# Designing a minibinder for SpoVG

Our target is the septation regulator SpoVG from Oscillospiraceae.

Target sequence: MNITSIKIKKFATEGKMRAIASITIDDCFAIHDVKVIENNGKVFVAMPNKRLKDGTFKDVAHPINIETRKLIEDAVIEAYNNAEAEE

Starting minibinder: GGGEEEEEEEQRVAMIVAAMDLAESFIENGGSAEAFLKKLKRKSRSMASKMGVSNPKAFFADFKRAAIDVLYFLLRSPDDPIIQELMQ

Every structure we look at is computed, and every change in binding is a prediction rather than a measurement.

## Step 1: R12->H and D62->N

We begin with two binder mutations. R12, in helix 1, contacts target M47, N49 and F57 but sits near the similarly charged K35. D62, in helix 3, rests against target T56 and F57.

Predicted binding is improved, so this becomes the parent, the best design so far, on which we build. H12 keeps its hydrogen bond to target N49, and N62 keeps one to the F57 backbone. Removing the repulsion from K35 may help, though we cannot separate the mutations.

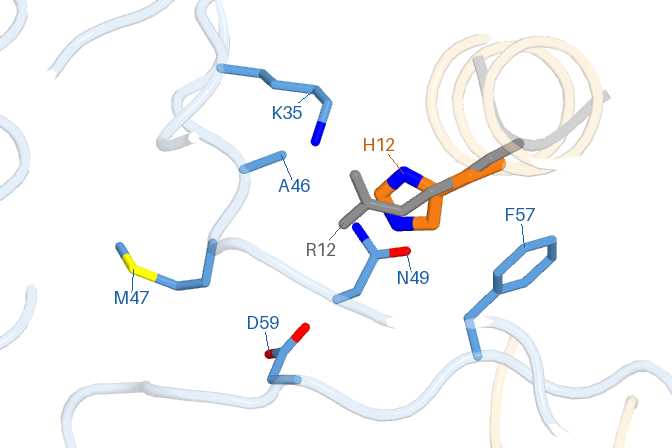
R12->H near target K35, N49 and F57, with the old side chain gray, the new one orange and target residues blue. Throughout, dashed lines are the polar contacts of just the one model drawn; the description keeps to bonds found in a majority of the models.

## Step 2: E24->A and Y72->F

Binder E24 hydrogen-bonds to target N40 and touches K42, while binder Y72 lies against target I66 and R69.

Predicted binding is essentially unchanged, and the parent stays. A24 loses the hydrogen bond, and F72 additionally reaches target K70. Perhaps neither polar group matters much.

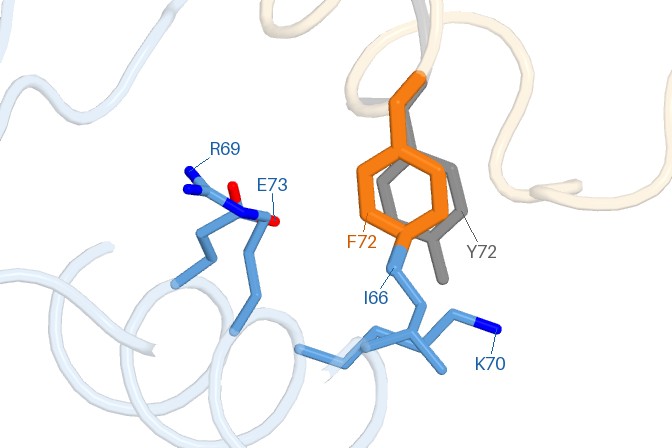
Y72->F beside target I66, R69 and K70.

## Step 3: K57->R and F73->S

Binder K57 has no lasting contact with the target. Binder F73 spreads across target V43, F44, E73 and I77.

The pair improves predicted binding and is carried forward. R57 also makes no lasting contact, while S73 still touches F44 and hydrogen-bonds to target E73. A small hydroxyl may suit that carboxylate better than a ring does, although R57 could contribute indirectly.

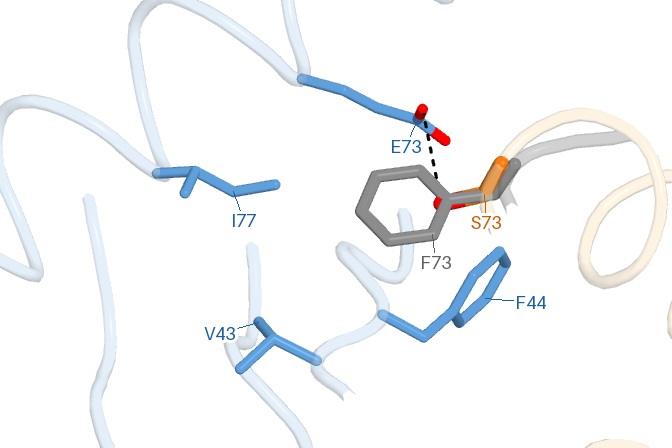
F73->S among target V43, F44, E73 and I77.

## Step 4: E9->K and V70->Y

Binder E9 meets target M17 and K35, and binder V70 sits against target F44.

Predicted binding holds level, so we keep the parent. K9 only grazes M17, while Y70 stays on F44. New contacts with target K16 and D54 may offset losses elsewhere.

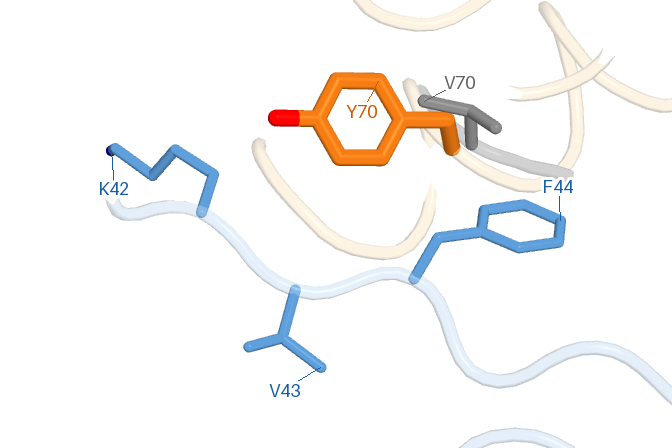
V70->Y beside target K42, V43 and F44.

## Step 5: M20->Q and R76->N

Binder M20 nestles among target N39, K42, V43 and F44. R76, in a binder loop, forms a salt bridge with target D74.

Here predicted binding is sharply reduced, and we discard both. Q20 retains only F44, which binder V70 and S73 stop touching. N76 trades the salt bridge for a hydrogen bond to target K70. Lost hydrophobic packing and lost charge pairing are both plausible causes.

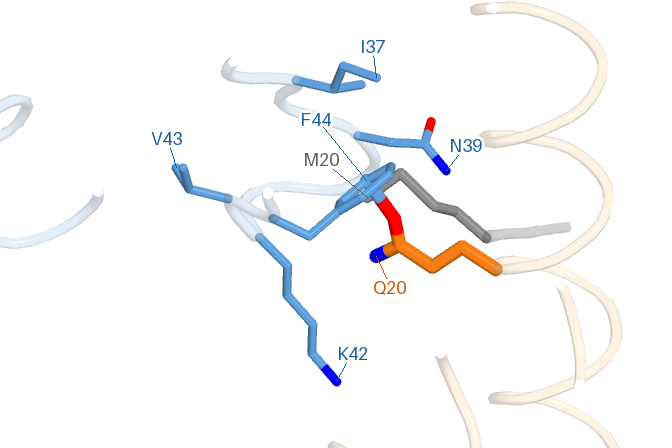
M20->Q among target N39, K42, V43 and F44.

## Step 6: E8->D and P78->D

Binder E8 forms a salt bridge with target R51, and binder P78 touches target I66.

We get improved predicted binding and a new parent. Both aspartates preserve those contacts, and binder R76 gains a backbone hydrogen bond to target K70. Replacing the rigid proline may let the loop settle, but the shorter acid could matter too.

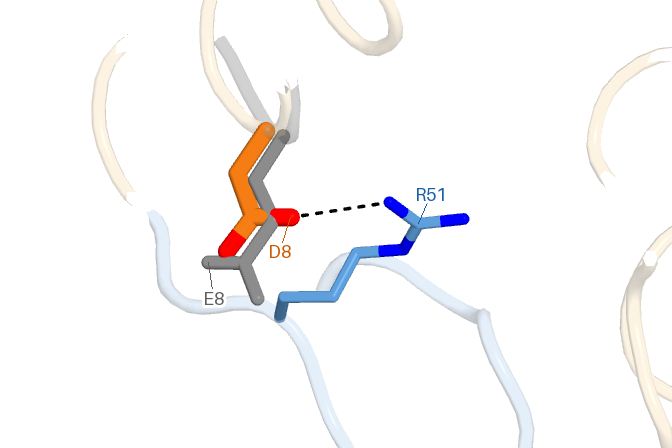
E8->D beside target R51.

## Step 7: V17->E and N62->E

Binder V17 leans on target K16. Binder N62 touches target T56 and F57 and hydrogen-bonds to the F57 backbone.

Predicted binding is reduced, and the parent stands. E17 gains a salt bridge with K16, but E62 loses the hydrogen bond and only skims the target. That loss may outweigh the new charge pair.

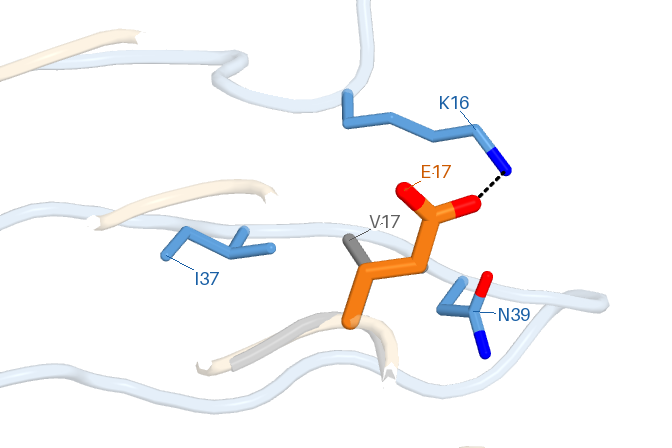
V17->E near target K16, I37 and N39.

## Step 8: Q11->I and M15->F

Binder Q11 hydrogen-bonds to target R51, and binder M15 lies against target F57.

These leave predicted binding about where it was, and neither is kept. I11 touches R51 and F57, and F15 stays on F57. Nonpolar contact may compensate for the missing hydrogen bond.

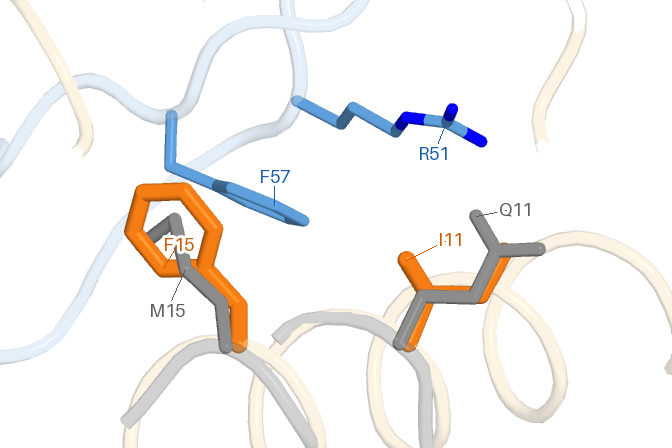
Q11->I and M15->F beside target R51 and F57.

## Step 9: Q11->E and A58->Y

We return to binder Q11, hydrogen-bonded to target R51, along with binder A58, which brushes target D54 and T56.

There is no real change in predicted binding, so the parent remains. E11 forms a salt bridge with R51, while Y58 stays peripheral. With binder D8 already paired to R51, another acid may add little.

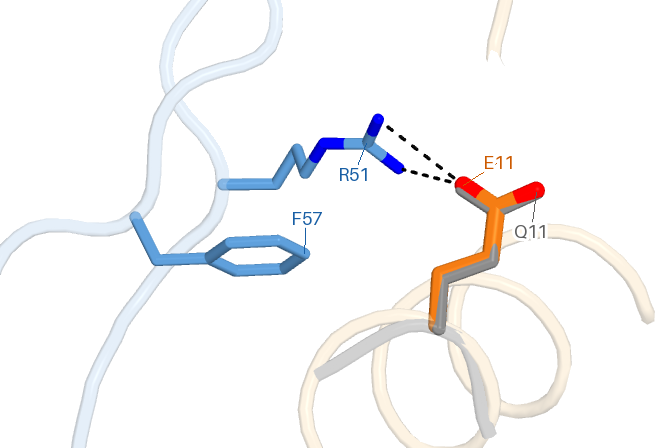
Q11->E near target R51 and F57.

## Step 10: G1->S, E34->K, R65->K and Y72->R

Of these binder residues, only Y72 makes steady contact, with target I66.

Predicted binding is improved, and all four mutations are adopted. S1, K34 and K65 have no persistent contacts, and R72 sits near the similarly charged target R69. Binder E24 picks up a hydrogen bond to target N40, but the contacts do not really explain the gain.

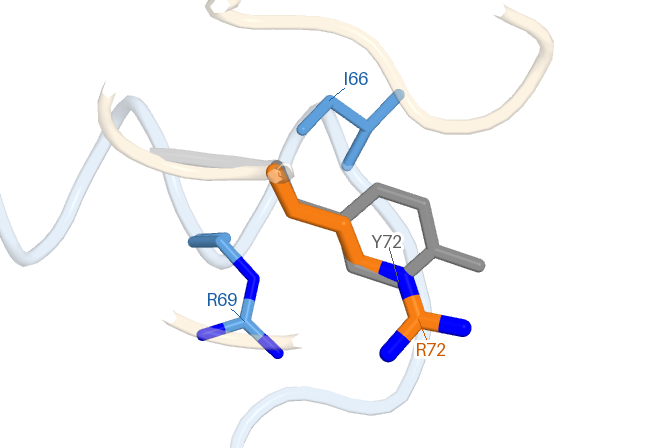
Y72->R near target I66 and R69.

## Step 11: V17->F and N62->L

Again we take binder V17, against target K16, and binder N62, hydrogen-bonded to the target's F57 backbone.

The result is a large reduction in predicted binding, so we reject the pair. F17 also reaches target N39, while binder D21 loses its hydrogen bond there. L62 keeps its packing, but its side chain cannot hydrogen-bond. As in step 7, losing that bond or enlarging residue 17 could be responsible.

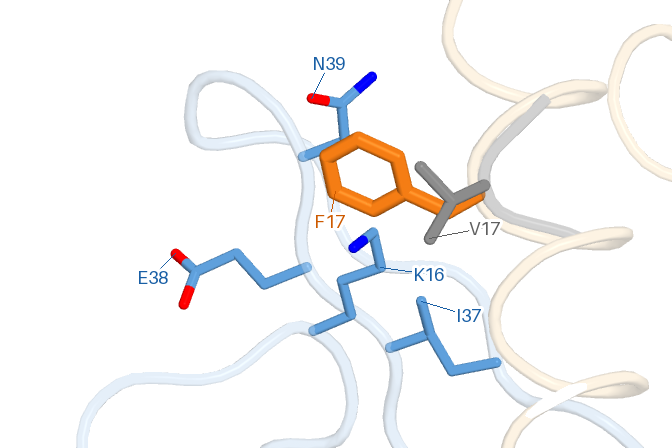
V17->F near target K16, I37 and N39.

## Step 12: I16->V, E24->K, A58->M and F59->L

Binder I16 sits against target I37 and F44, and binder E24 engages target N39, N40 and K42. Binder A58 and F59 lightly brush the region around target T56.

With these, predicted binding is reduced, and we keep none. V16 retains its partners, M58 and L59 remain marginal, and K24 loses the hydrogen bonds. A smaller residue 16 may fill its space less well, and K24 may be repelled by target K42.

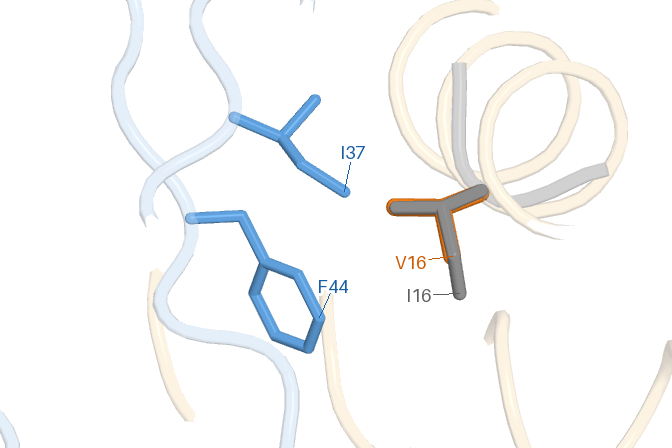
I16->V against target I37 and F44.

## Step 13: E5->K, H12->S, E24->D and R76->G

Binder E5 has no steady partner, H12 meets target N49 and F57, and E24 meets target N39, N40 and K42. Binder R76 forms salt bridges with target E73 and D74.

Predicted binding falls, leaving the parent in place. K5 stays free, S12 keeps the N49 hydrogen bond, and D24 pairs with K42. G76 loses the salt bridges, a likely cost.

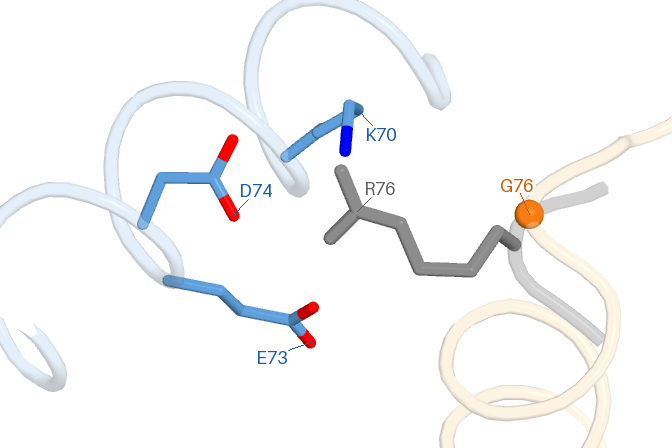
R76->G near target K70, E73 and D74.

## Step 14: L74->A and R76->Y

Binder L74 touches target K42, while binder R76 pairs with target E73 and D74.

We see reduced predicted binding and drop both. A74 loses contact, and Y76 lies against target I66 and K70. That packing probably cannot replace the salt bridges, though A74 may share the cost.

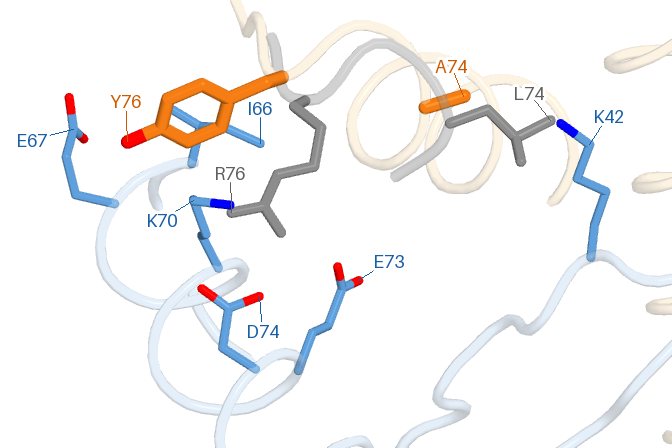
R76->Y and L74->A near target K42, I66, K70, E73 and D74.

## Step 15: D8->M, M15->F, F59->L and R76->K

Binder D8 pairs with target R51, and binder R76 with target E73 and D74. Binder M15 contacts target F57, and binder F59 skims target G55 and T56.

This set reduces predicted binding and is abandoned. F15 and L59 keep similar contacts, but M8 and K76 lose their salt bridges, the likely cause. Even lysine's positive charge does not preserve arginine's pairing here.

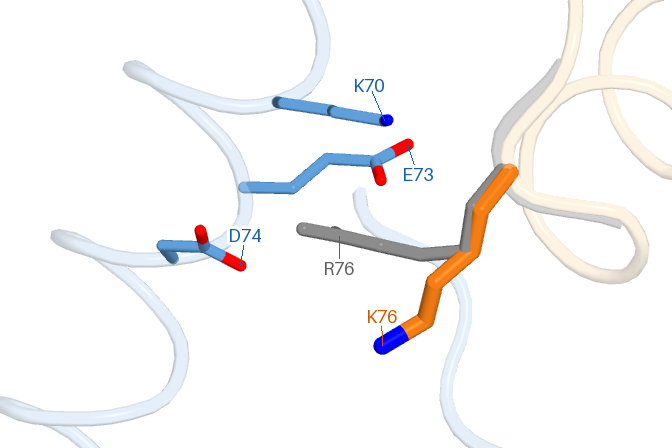
R76->K near target K70, E73 and D74.

## Step 16: E24->D and L74->R

Both binder residues touch target K42, and E24 also hydrogen-bonds to target N39 and N40.

Predicted binding is effectively unchanged, and we stay with the parent. D24 loses those bonds, while R74 gains one to the target's V43 backbone, perhaps an even trade.

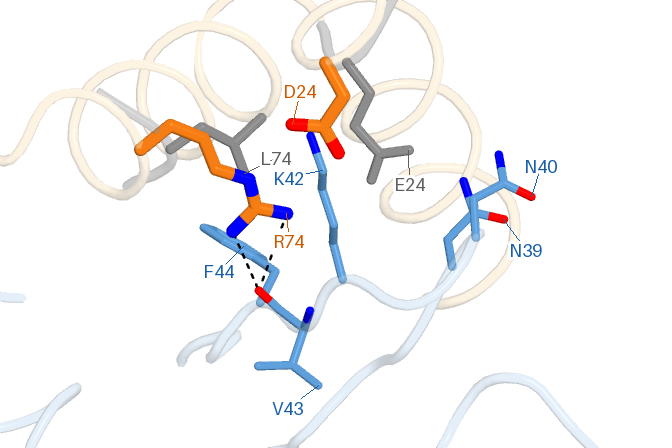
E24->D and L74->R near target N39, N40, K42 and V43.

## Step 17: D8->E, I16->L, E24->P and V70->I

Binder D8 pairs with target R51, I16 touches target I37 and F44, E24 engages target N39, N40 and K42, and V70 touches target F44.

Predicted binding is reduced, so nothing carries over. E8 and I70 keep their partners, L16 loses I37, and P24 disengages. Proline may distort helix 1, where binder H12, V13 and M15 also lose contacts.

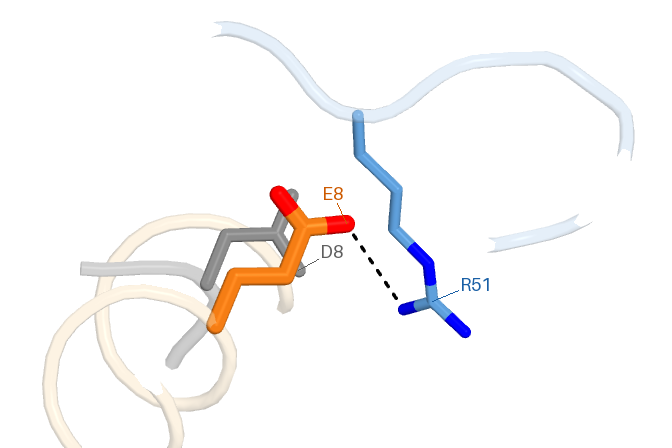
D8->E beside target R51.

## Step 18: M15->Q and A23->V

Binder M15 rests on target F57, and binder A23 has no steady target contact.

Predicted binding stays much the same, as does the parent. V23 makes no lasting contact, and Q15 only grazes F57. Binder D8 and Q11 now touch that ring, possibly compensating.

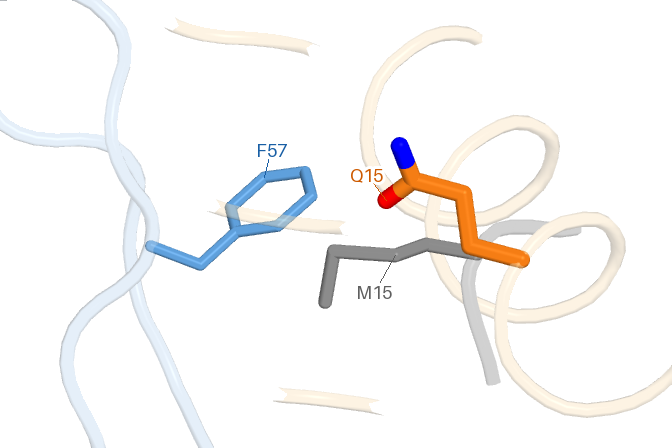
M15->Q beside target F57.

## Step 19: E5->K and E10->A

Neither of these binder glutamates has a steady partner on the target.

We find predicted binding essentially unchanged and retain the parent. K5 and A10 also stay clear of the target, which probably explains the tolerance.

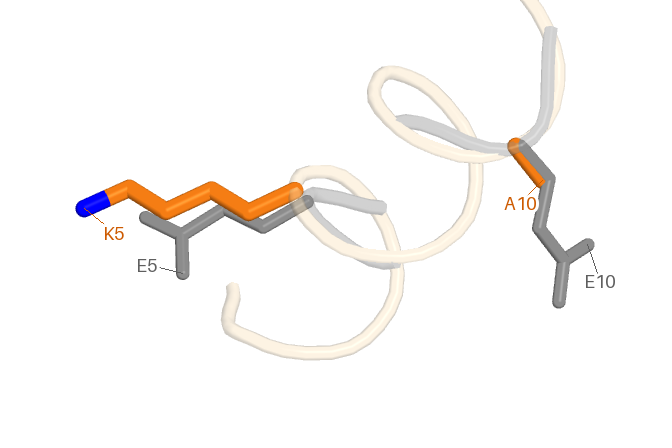
E5->K and E10->A, with no target residue near enough to show.

## The resulting design

Our best design comes from step 10 and includes the mutations of steps 1, 3 and 6. Its predicted binding is greatly improved over the start, and its modelled interface is confident.

Final minibinder: SGGEEEEDEEQHVAMIVAAMDLAESFIENGGSAKAFLKKLKRKSRSMASKMGVSNPRAFFANFKKAAIDVLRSLLRSDDDPIIQELMQ

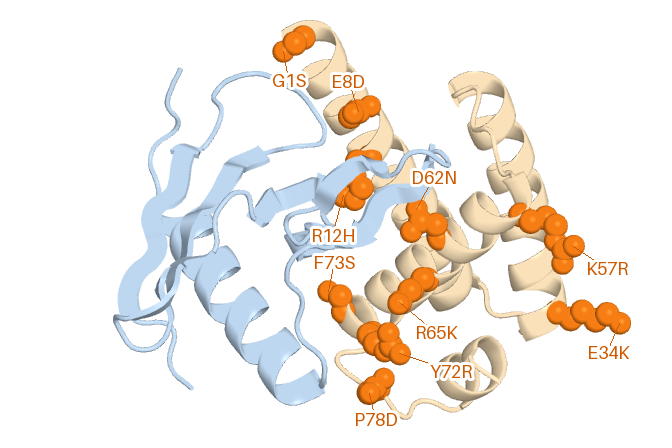
The final complex, with the target pale blue, the binder pale orange and side chains that differ from the start as orange spheres.

## What SpoVG wants from a binder

Because mutations came in groups, we can only infer each residue's role. The predictions favor hydrophobic side chains around target I37, V43 and F44, supplied by binder I16, M20 and V70, with a small polar serine at binder position 73 facing target E73.

Around that patch, they favor an acid at binder position 8 for target R51, and arginine at 76 for target E73 and D74. Binder H12 hydrogen-bonds to target N49 without arginine's repulsion from K35, and binder N62 holds the target's F57 backbone. Binder D21 and E24 hydrogen-bond to target N39 and N40, although position 24 tolerates some change, as do 11 and 15.

The predictions argue against replacing binder R76, making position 20 polar, enlarging 17 while giving up the hydrogen bond at 62, or putting proline at 24 in helix 1.